# Designing a minibinder against acetyl-CoA decarbonylase/synthase subunit epsilon

The target is the epsilon subunit of the archaeal acetyl-CoA decarbonylase/synthase complex.

Target sequence: MATDPWQRAEIPGPVKASVITKSDVVVALLKKAKRPILVVGHEAAKMDIGGEKLIDYIIRLAKAKNIPVVATAHTIKEFVDRGYTPAAWMPAVDIGQRLLDPEWKGLDGQGQYDLALFVGMPYYMEWVILASLKHYALNTKTISLDRYFQPHATWSFPNLSVDEYRKRLKEVLEKLGGE

Starting binder: GRRIIREIKRILREIMRILHKIAMKILQIIEELEEDDDDDDDELIEELKEILPIIKNAVDRIEDILEELERRERENQ

This is the structural model for those sequences.
Amino acid sequence: MATDPWQRAEIPGPVKASVITKSDVVVALLKKAKRPILVVGHEAAKMDIGGEKLIDYIIRLAKAKNIPVVATAHTIKEFVDRGYTPAAWMPAVDIGQRLLDPEWKGLDGQGQYDLALFVGMPYYMEWVILASLKHYALNTKTISLDRYFQPHATWSFPNLSVDEYRKRLKEVLEKLGGE
Amino acid sequence: GRRIIREIKRILREIMRILHKIAMKILQIIEELEEDDDDDDDELIEELKEILPIIKNAVDRIEDILEELERRERENQ
Repeated sequence: MATDPWQRAEIPGPVKASVITKSDVVVALLKKAKRPILVVGHEAAKMDIGGEKLIDYIIRLAKAKNIPVVATAHTIKEFVDRGYTPAAWMPAVDIGQRLLDPEWKGLDGQGQYDLALFVGMPYYMEWVILASLKHYALNTKTISLDRYFQPHATWSFPNLSVDEYRKRLKEVLEKLGGE
Repeated sequence: GRRIIREIKRILREIMRILHKIAMKILQIIEELEEDDDDDDDELIEELKEILPIIKNAVDRIEDILEELERRERENQ
């Protein structure tokens, strides 16, 4: 029995991200995802998180769950210098528009993604992309793994100090079996 | 009535869709200007970035209005 399209496309009011208070949430979402993708913004290229580099944690996360990485802007060099080859590289708006396109067949031709993780992106850029995905990519859940709360994600870290951020990322990696 | 509320919701959703498209186009322009690495563009980039919070606030207010209209429809059933 079909319902009116606008009843299914209607998202009531300002639905805000669920706050990630336990690393177990990220682990559970990754376990349930059939087609996860990790979008890495240009701020990740050089970001220091208390004596360690964010990009090293990103690589460990991607390897732990075999998550395809999309390098945006000029982050590709930082990945390659560490012996890691992203699945793709393209501007942030480009991958945002592909995730919005219901006909996109994915990086591998196997279809659209059901979980998109975002990390290392400038706040305003991530906000715009997440807001669009929230309203128009209804079959894709999103996680913001940045240290500032993103209200338009499905799940987001709260505002975190750099040290709290490092600890949260490390906990996710430890629970995924990656250290 | 309920017909007026449905029409207002339709219009507000269309406006929100346009706002999201504008925001994405502004991001595209900013990315292109930043790759140009031209110092003459710095002021334009900052002006474009200042438009994004305005769009964000408009979207948030439209979301609030849509939530209120949805509540009213539930009460009229």

All structures and effects described here come from comparing computer-predicted complexes, and none has been measured.

## The surface from W127 to Y136 of the target

Our model estimates that K56M boosts binding relative to the starting binder, our first reference. K56, on the binder's second helix, lies against the target's W127, whereas methionine settles against V128. Elsewhere, binder L52 reaches target W6, and binder A23 and M24 lose touch with V128. Methionine is long and flexible like lysine but uncharged, which probably suits this hydrophobic patch better. The mutant becomes the reference.

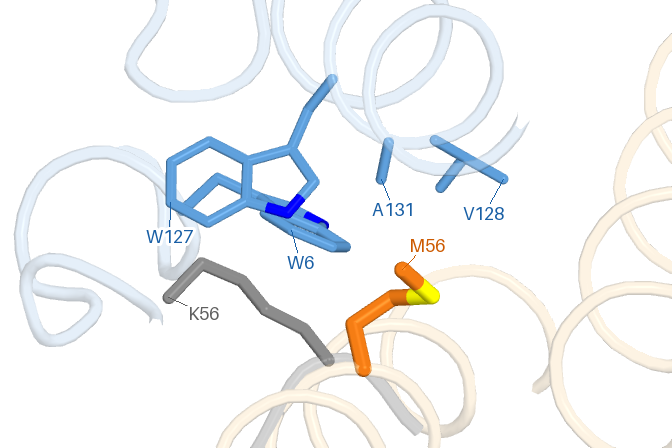
K56M near target W6, W127, V128 and A131, with the old side chain in gray, the new one in orange and target residues in blue. The close-ups each come from a single predicted structure, whose polar contacts are dashed; the description keeps to bonds found in a majority of the models.

Following H20L, predicted binding to the target is enhanced. H20, on the first helix, rests against target A131, H135 and Y136 and hydrogen-bonds to S132 and H135. Leucine gives up those bonds and keeps A131 and Y136. Binder A23 and M24 return to V128, binder D60 trades its contact with target P12 for a hydrogen bond to H152, and the contacts with target W6 disappear. A plausible reading is that a good nonpolar fit is worth more here than hydrogen bonds, which must compete with water. H20L joins the reference.

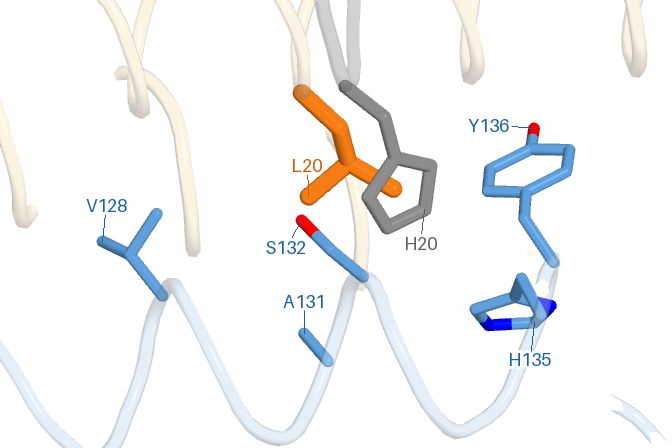
H20L among target V128, A131, S132, H135 and Y136.

## The outer stretches of the binder's helices

Let's talk about R71F. It makes no appreciable difference to predicted binding. Position 71 lies late in the second helix, where neither arginine nor phenylalanine holds a lasting contact with the target. A hydrophobic group has little to offer without a surface to cover, and the reference keeps R71.

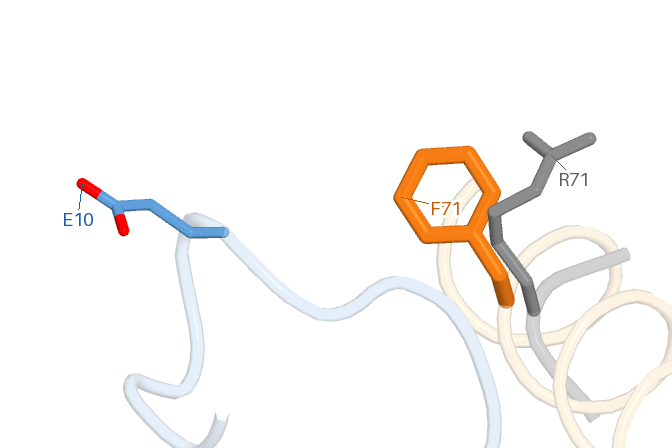
R71F, with target E10.

Carrying R17K, the binder is expected to attach to the target about as firmly as before. Both residues lie against target Y136 and make a hydrogen bond with it that involves the backbone. Lysine preserves the positive charge and the long carbon chain, so arginine's guanidinium group seems dispensable. R17 stays.

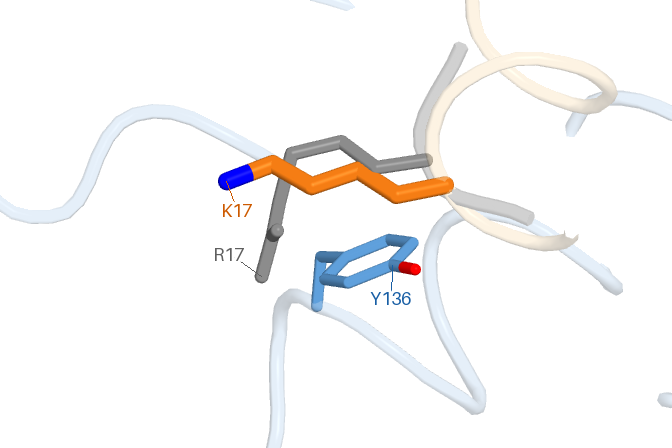
R17K beside target Y136.

If we introduce I8G, the prediction is steady binding. This binder position, early in the first helix, makes no regular contact with the target either way. Glycine generally destabilizes helices, but no such cost shows in this comparison. The reference is unchanged.

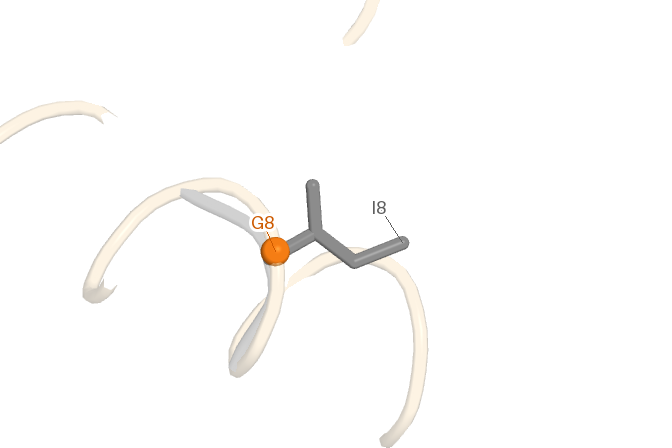
I8G, with no target residue near enough to be drawn.

## Around V128 and its neighbors on the target

When M24E is applied, the modelled hold on the target should weaken. M24, on the first helix, spans target Q97, V128 and I129. Glutamate leaves all three and hydrogen-bonds to S132, while binder Q28 loses target V93. The likely problem is that a charged group displaces a hydrophobic one from a largely nonpolar site, and the new bond does not repay the loss. We keep M24.

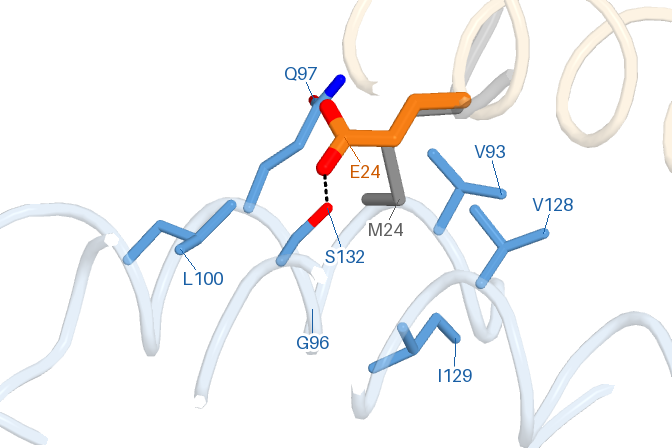
M24E amid target V93, G96, Q97, L100, V128, I129 and S132.

Our model estimates that M16L and L52I together improve binding. On the first helix, leucine at 16 touches target H135 just as methionine does. On the second, L52 touches only target Y124 in the reference, while isoleucine reaches both Y124 and V128. Isoleucine branches closer to the backbone, which may put its bulk where V128 can meet it. The contacts point toward position 52, but the paired change cannot divide the credit. Both mutations enter the reference.

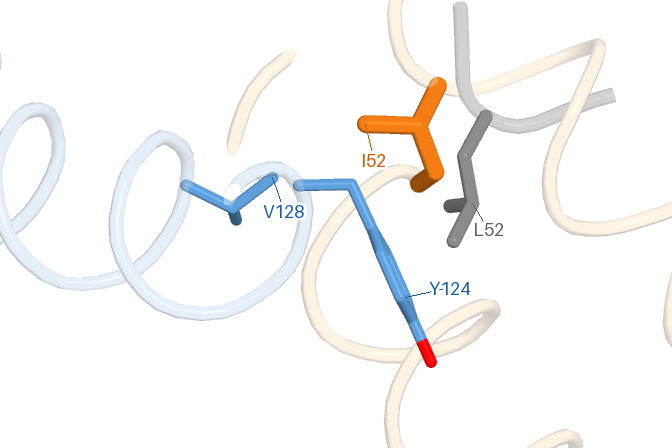
L52I next to target Y124 and V128.

Following I52L and N57D, computed binding is reduced. Returning to leucine at 52 again leaves Y124 without V128. Farther along the second helix, N57 touches target E10, but aspartate does not, perhaps because the two negative charges repel. Binder M24 picks up target S132. Either mutation could account for the decline, and neither is kept.

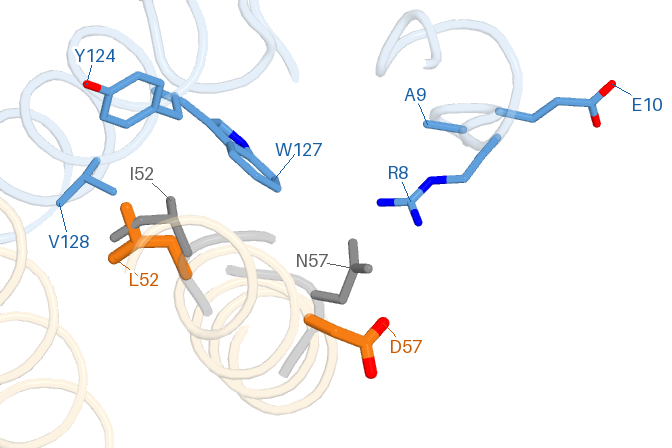
I52L and N57D, with target R8, A9, E10, Y124, W127 and V128.

Let's talk about L20Y. It hurts predicted binding severely. In the current reference, L20 sits against target A131, H135 and Y136. Tyrosine touches all of these and S132 as well, while binder Q28 loses target V93. The contacts alone do not explain so large a drop. Since leucine outperforms both histidine and tyrosine, we can infer that the site prefers a compact aliphatic group to a rigid ring bearing polar atoms. Touching more residues need not mean fitting better. L20 stays.

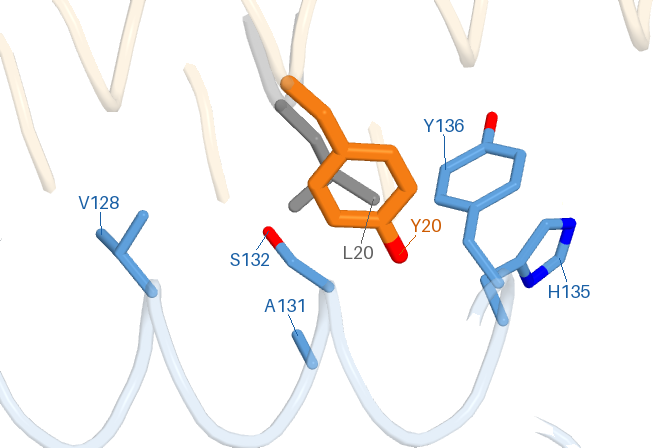
L20Y among target V128, A131, S132, H135 and Y136.

Carrying I52M and E67M, the binder is predicted to attach less firmly. Methionine at 52, like leucine, keeps target Y124 but misses V128. At 67, late in the second helix, glutamate's contact with target P14 gives way to a methionine contact with V15. Binder P53 also loses target W127. The result fits a preference for isoleucine at 52, although E67M may share the blame. The reference keeps I52 and E67.

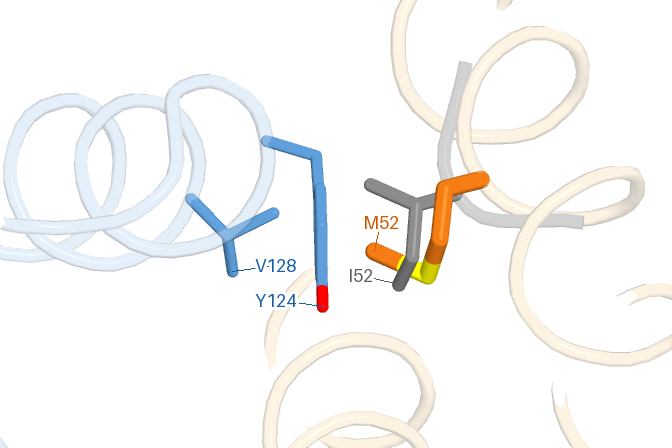
I52M next to target Y124 and V128.

## Target residues P91 to V93

If we introduce E31D and E34P, what we see in the model is looser binding. E31, on the first helix, nestles against target P91, A92, V93 and M125 and hydrogen-bonds to the backbone of A92 and V93. Aspartate, one carbon shorter, only grazes these residues and makes neither bond. E34 just brushes target Y124, and proline loses even that. Binder Q28 also parts from V93. Too short a reach at 31 is an attractive explanation, but proline can distort a helix and may contribute. Neither mutation is carried forward.

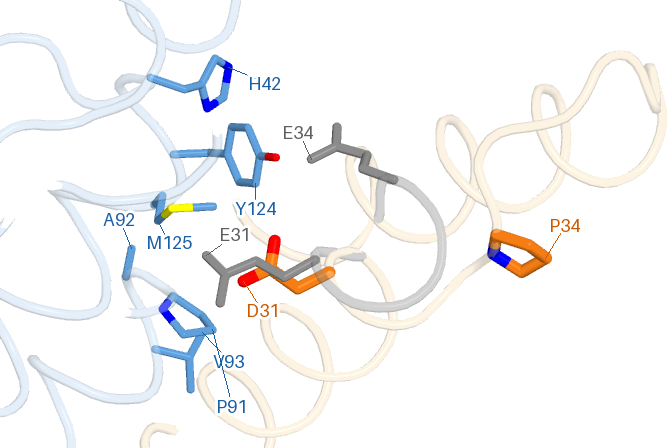
E31D and E34P, with target H42, P91, A92, V93, Y124 and M125.

## The target's P14 loop and the binder's outer face

When E67D is applied, the predicted association with the target should persist essentially unchanged. Both side chains rest against target P14. The same shortening that removes hydrogen bonds at 31 preserves this contact, which apparently asks for no precise reach. E67 remains.

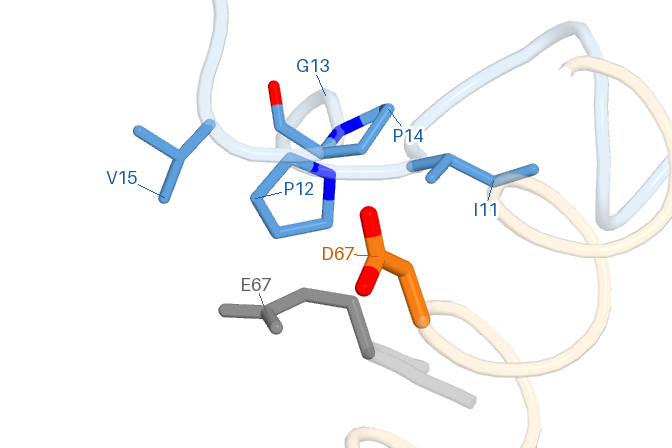
E67D beside target I11, P12, G13, P14 and V15.

Our model estimates that N57D and E63P together leave binding about the same. Aspartate at 57 again loses target E10. E63, on the second helix, touches target P14 and H135, forms a salt bridge with K134 and hydrogen-bonds to H135. Proline retains only P14. Elsewhere, binder L20, M24 and I52 gain target S132, G96 and W127, respectively, while binder E31 loses its side-on contact with V93.

The gains may offset the losses, or E63's polar interactions may be worth little. That N57D is tolerated here also casts suspicion on I52L in their earlier pairing, though it does not prove the case. The reference stays as it is.

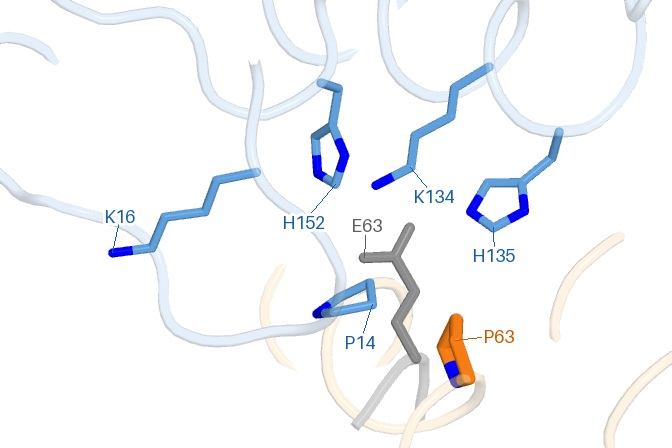
E63P, with target P14, K16, K134, H135 and H152.

Following I29R, computed binding is practically unaltered. Although position 29 lies between binder Q28 and E31, which both meet the target, neither isoleucine nor arginine engages it. A helix turns about 100 degrees per residue, so neighbors in sequence can face quite different surroundings. I29 is retained.

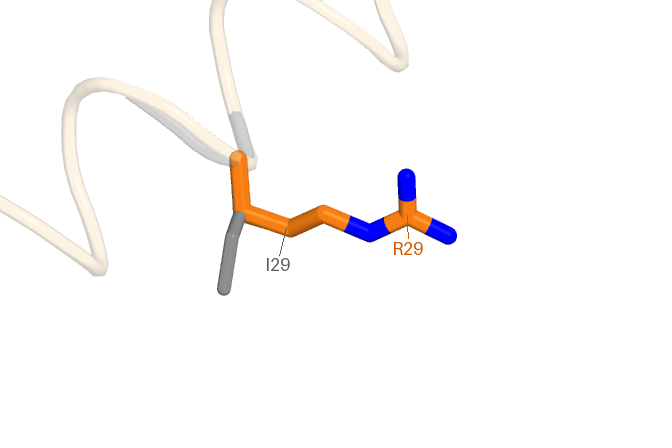
I29R, with no target residue near enough to be drawn.

## The target's aromatic residues and loop backbone

Let's talk about K49R with M56F. The pair greatly hurts predicted binding. K49, on the second helix, lies along target Y124, and arginine loses that contact. M56 now covers target W127 and V128, and phenylalanine adds Y124, but the whole binder shifts. Binder M24 gains target V93 and binder V59 gains W127, while the first helix loses the contacts of L20 with Y136, A23 with V128 and L27 with V93.

A rigid ring at 56 may pry the binder out of position where flexible methionine adapts. We cannot separate that effect from K49R, and both mutations are dropped.

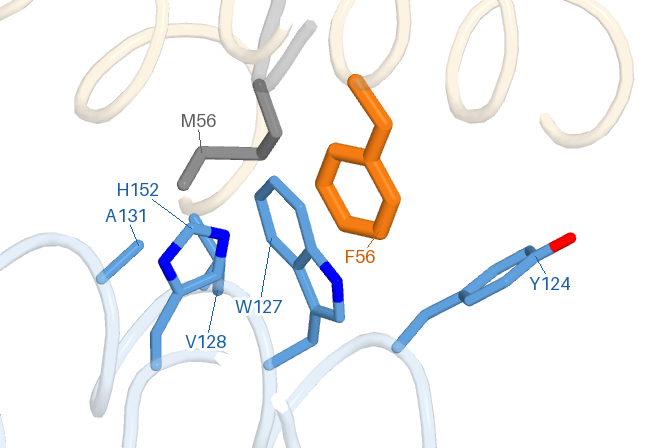
M56F among target Y124, W127, V128, A131 and H152.

Carrying D64N, the binder should attach with roughly equal firmness in the model. D64, on the second helix, hydrogen-bonds to the backbone of target G13. Asparagine loses that bond and only skims P12, G13 and P14. This bond at the edge of the interface seems to contribute little. The reference keeps D64.

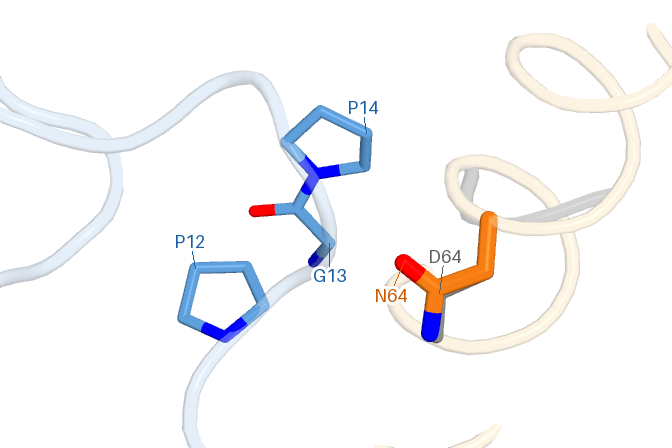
D64N beside target P12, G13 and P14.

If we introduce R17K again, now with L16 and I52 in place, the prediction is once more steady binding. The contact with target Y136 and the backbone hydrogen bond both survive, so the two basic residues look interchangeable in either background. R17 stays.

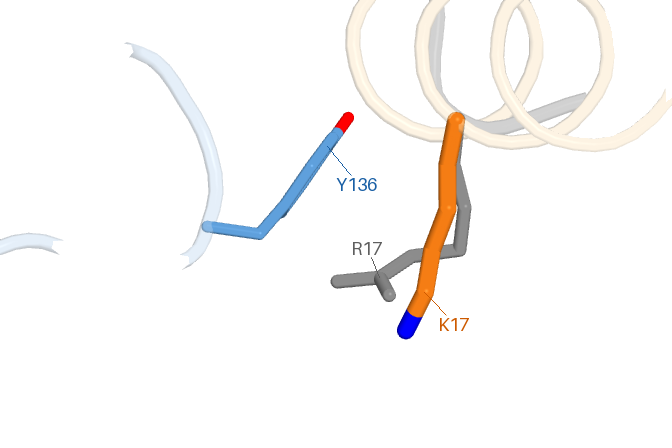
R17K in the updated reference, beside target Y136.

## What this target wants from a binder

The best design is the last reference, which carries M16L, H20L, L52I and M56 in place of the original K56. It is predicted to bind far better than the starting binder, with a confidently modelled interface.

Final binder: GRRIIREIKRILREILRILLKIAMKILQIIEELEEDDDDDDDELIEELKEIIPIIMNAVDRIEDILEELERRERENQ

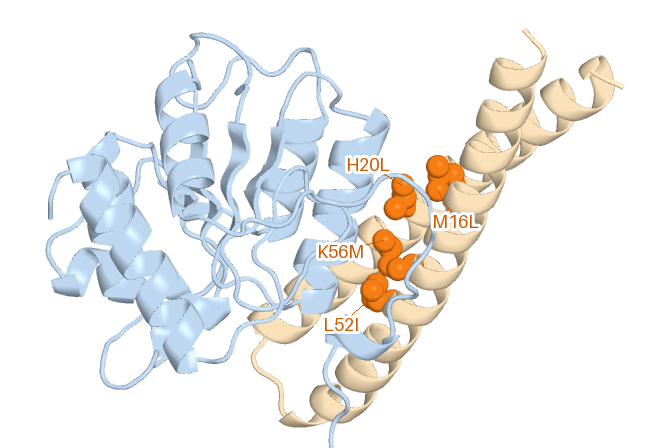
The final complex, with the target in pale blue, the binder in pale orange and the side chains that differ from the start as orange spheres.

The predictions favor moderately sized hydrophobic side chains along the target helix from Y124 to Y136. On the binder's first helix, that means leucine at 20 against A131, H135 and Y136, and methionine at 24 against Q97, V128 and I129. Binder A23 and L27 complete this surface, though neither was varied. On the second helix, it means methionine at 56 against W127 and V128, and probably isoleucine at 52 against Y124 and V128. Leucine at 16 belongs to the best design, but its own contribution is unknown.

Among polar residues, the predictions favor keeping glutamate at binder position 31, long enough to reach the backbone of target A92 and V93, and lysine at 49 beside Y124, although both were changed only in pairs. Position 17 accepts arginine or lysine. Binder positions 64 and 67 tolerate conservative changes, and 8, 29 and 71 tolerate even the drastic ones tried.

The clearest things to avoid, according to the model, are tyrosine at 20, a negative charge at 24, and the combination of arginine at 49 with phenylalanine at 56. In the center of this interface, the predictions favor a close nonpolar fit over extra bulk or an extra hydrogen bond.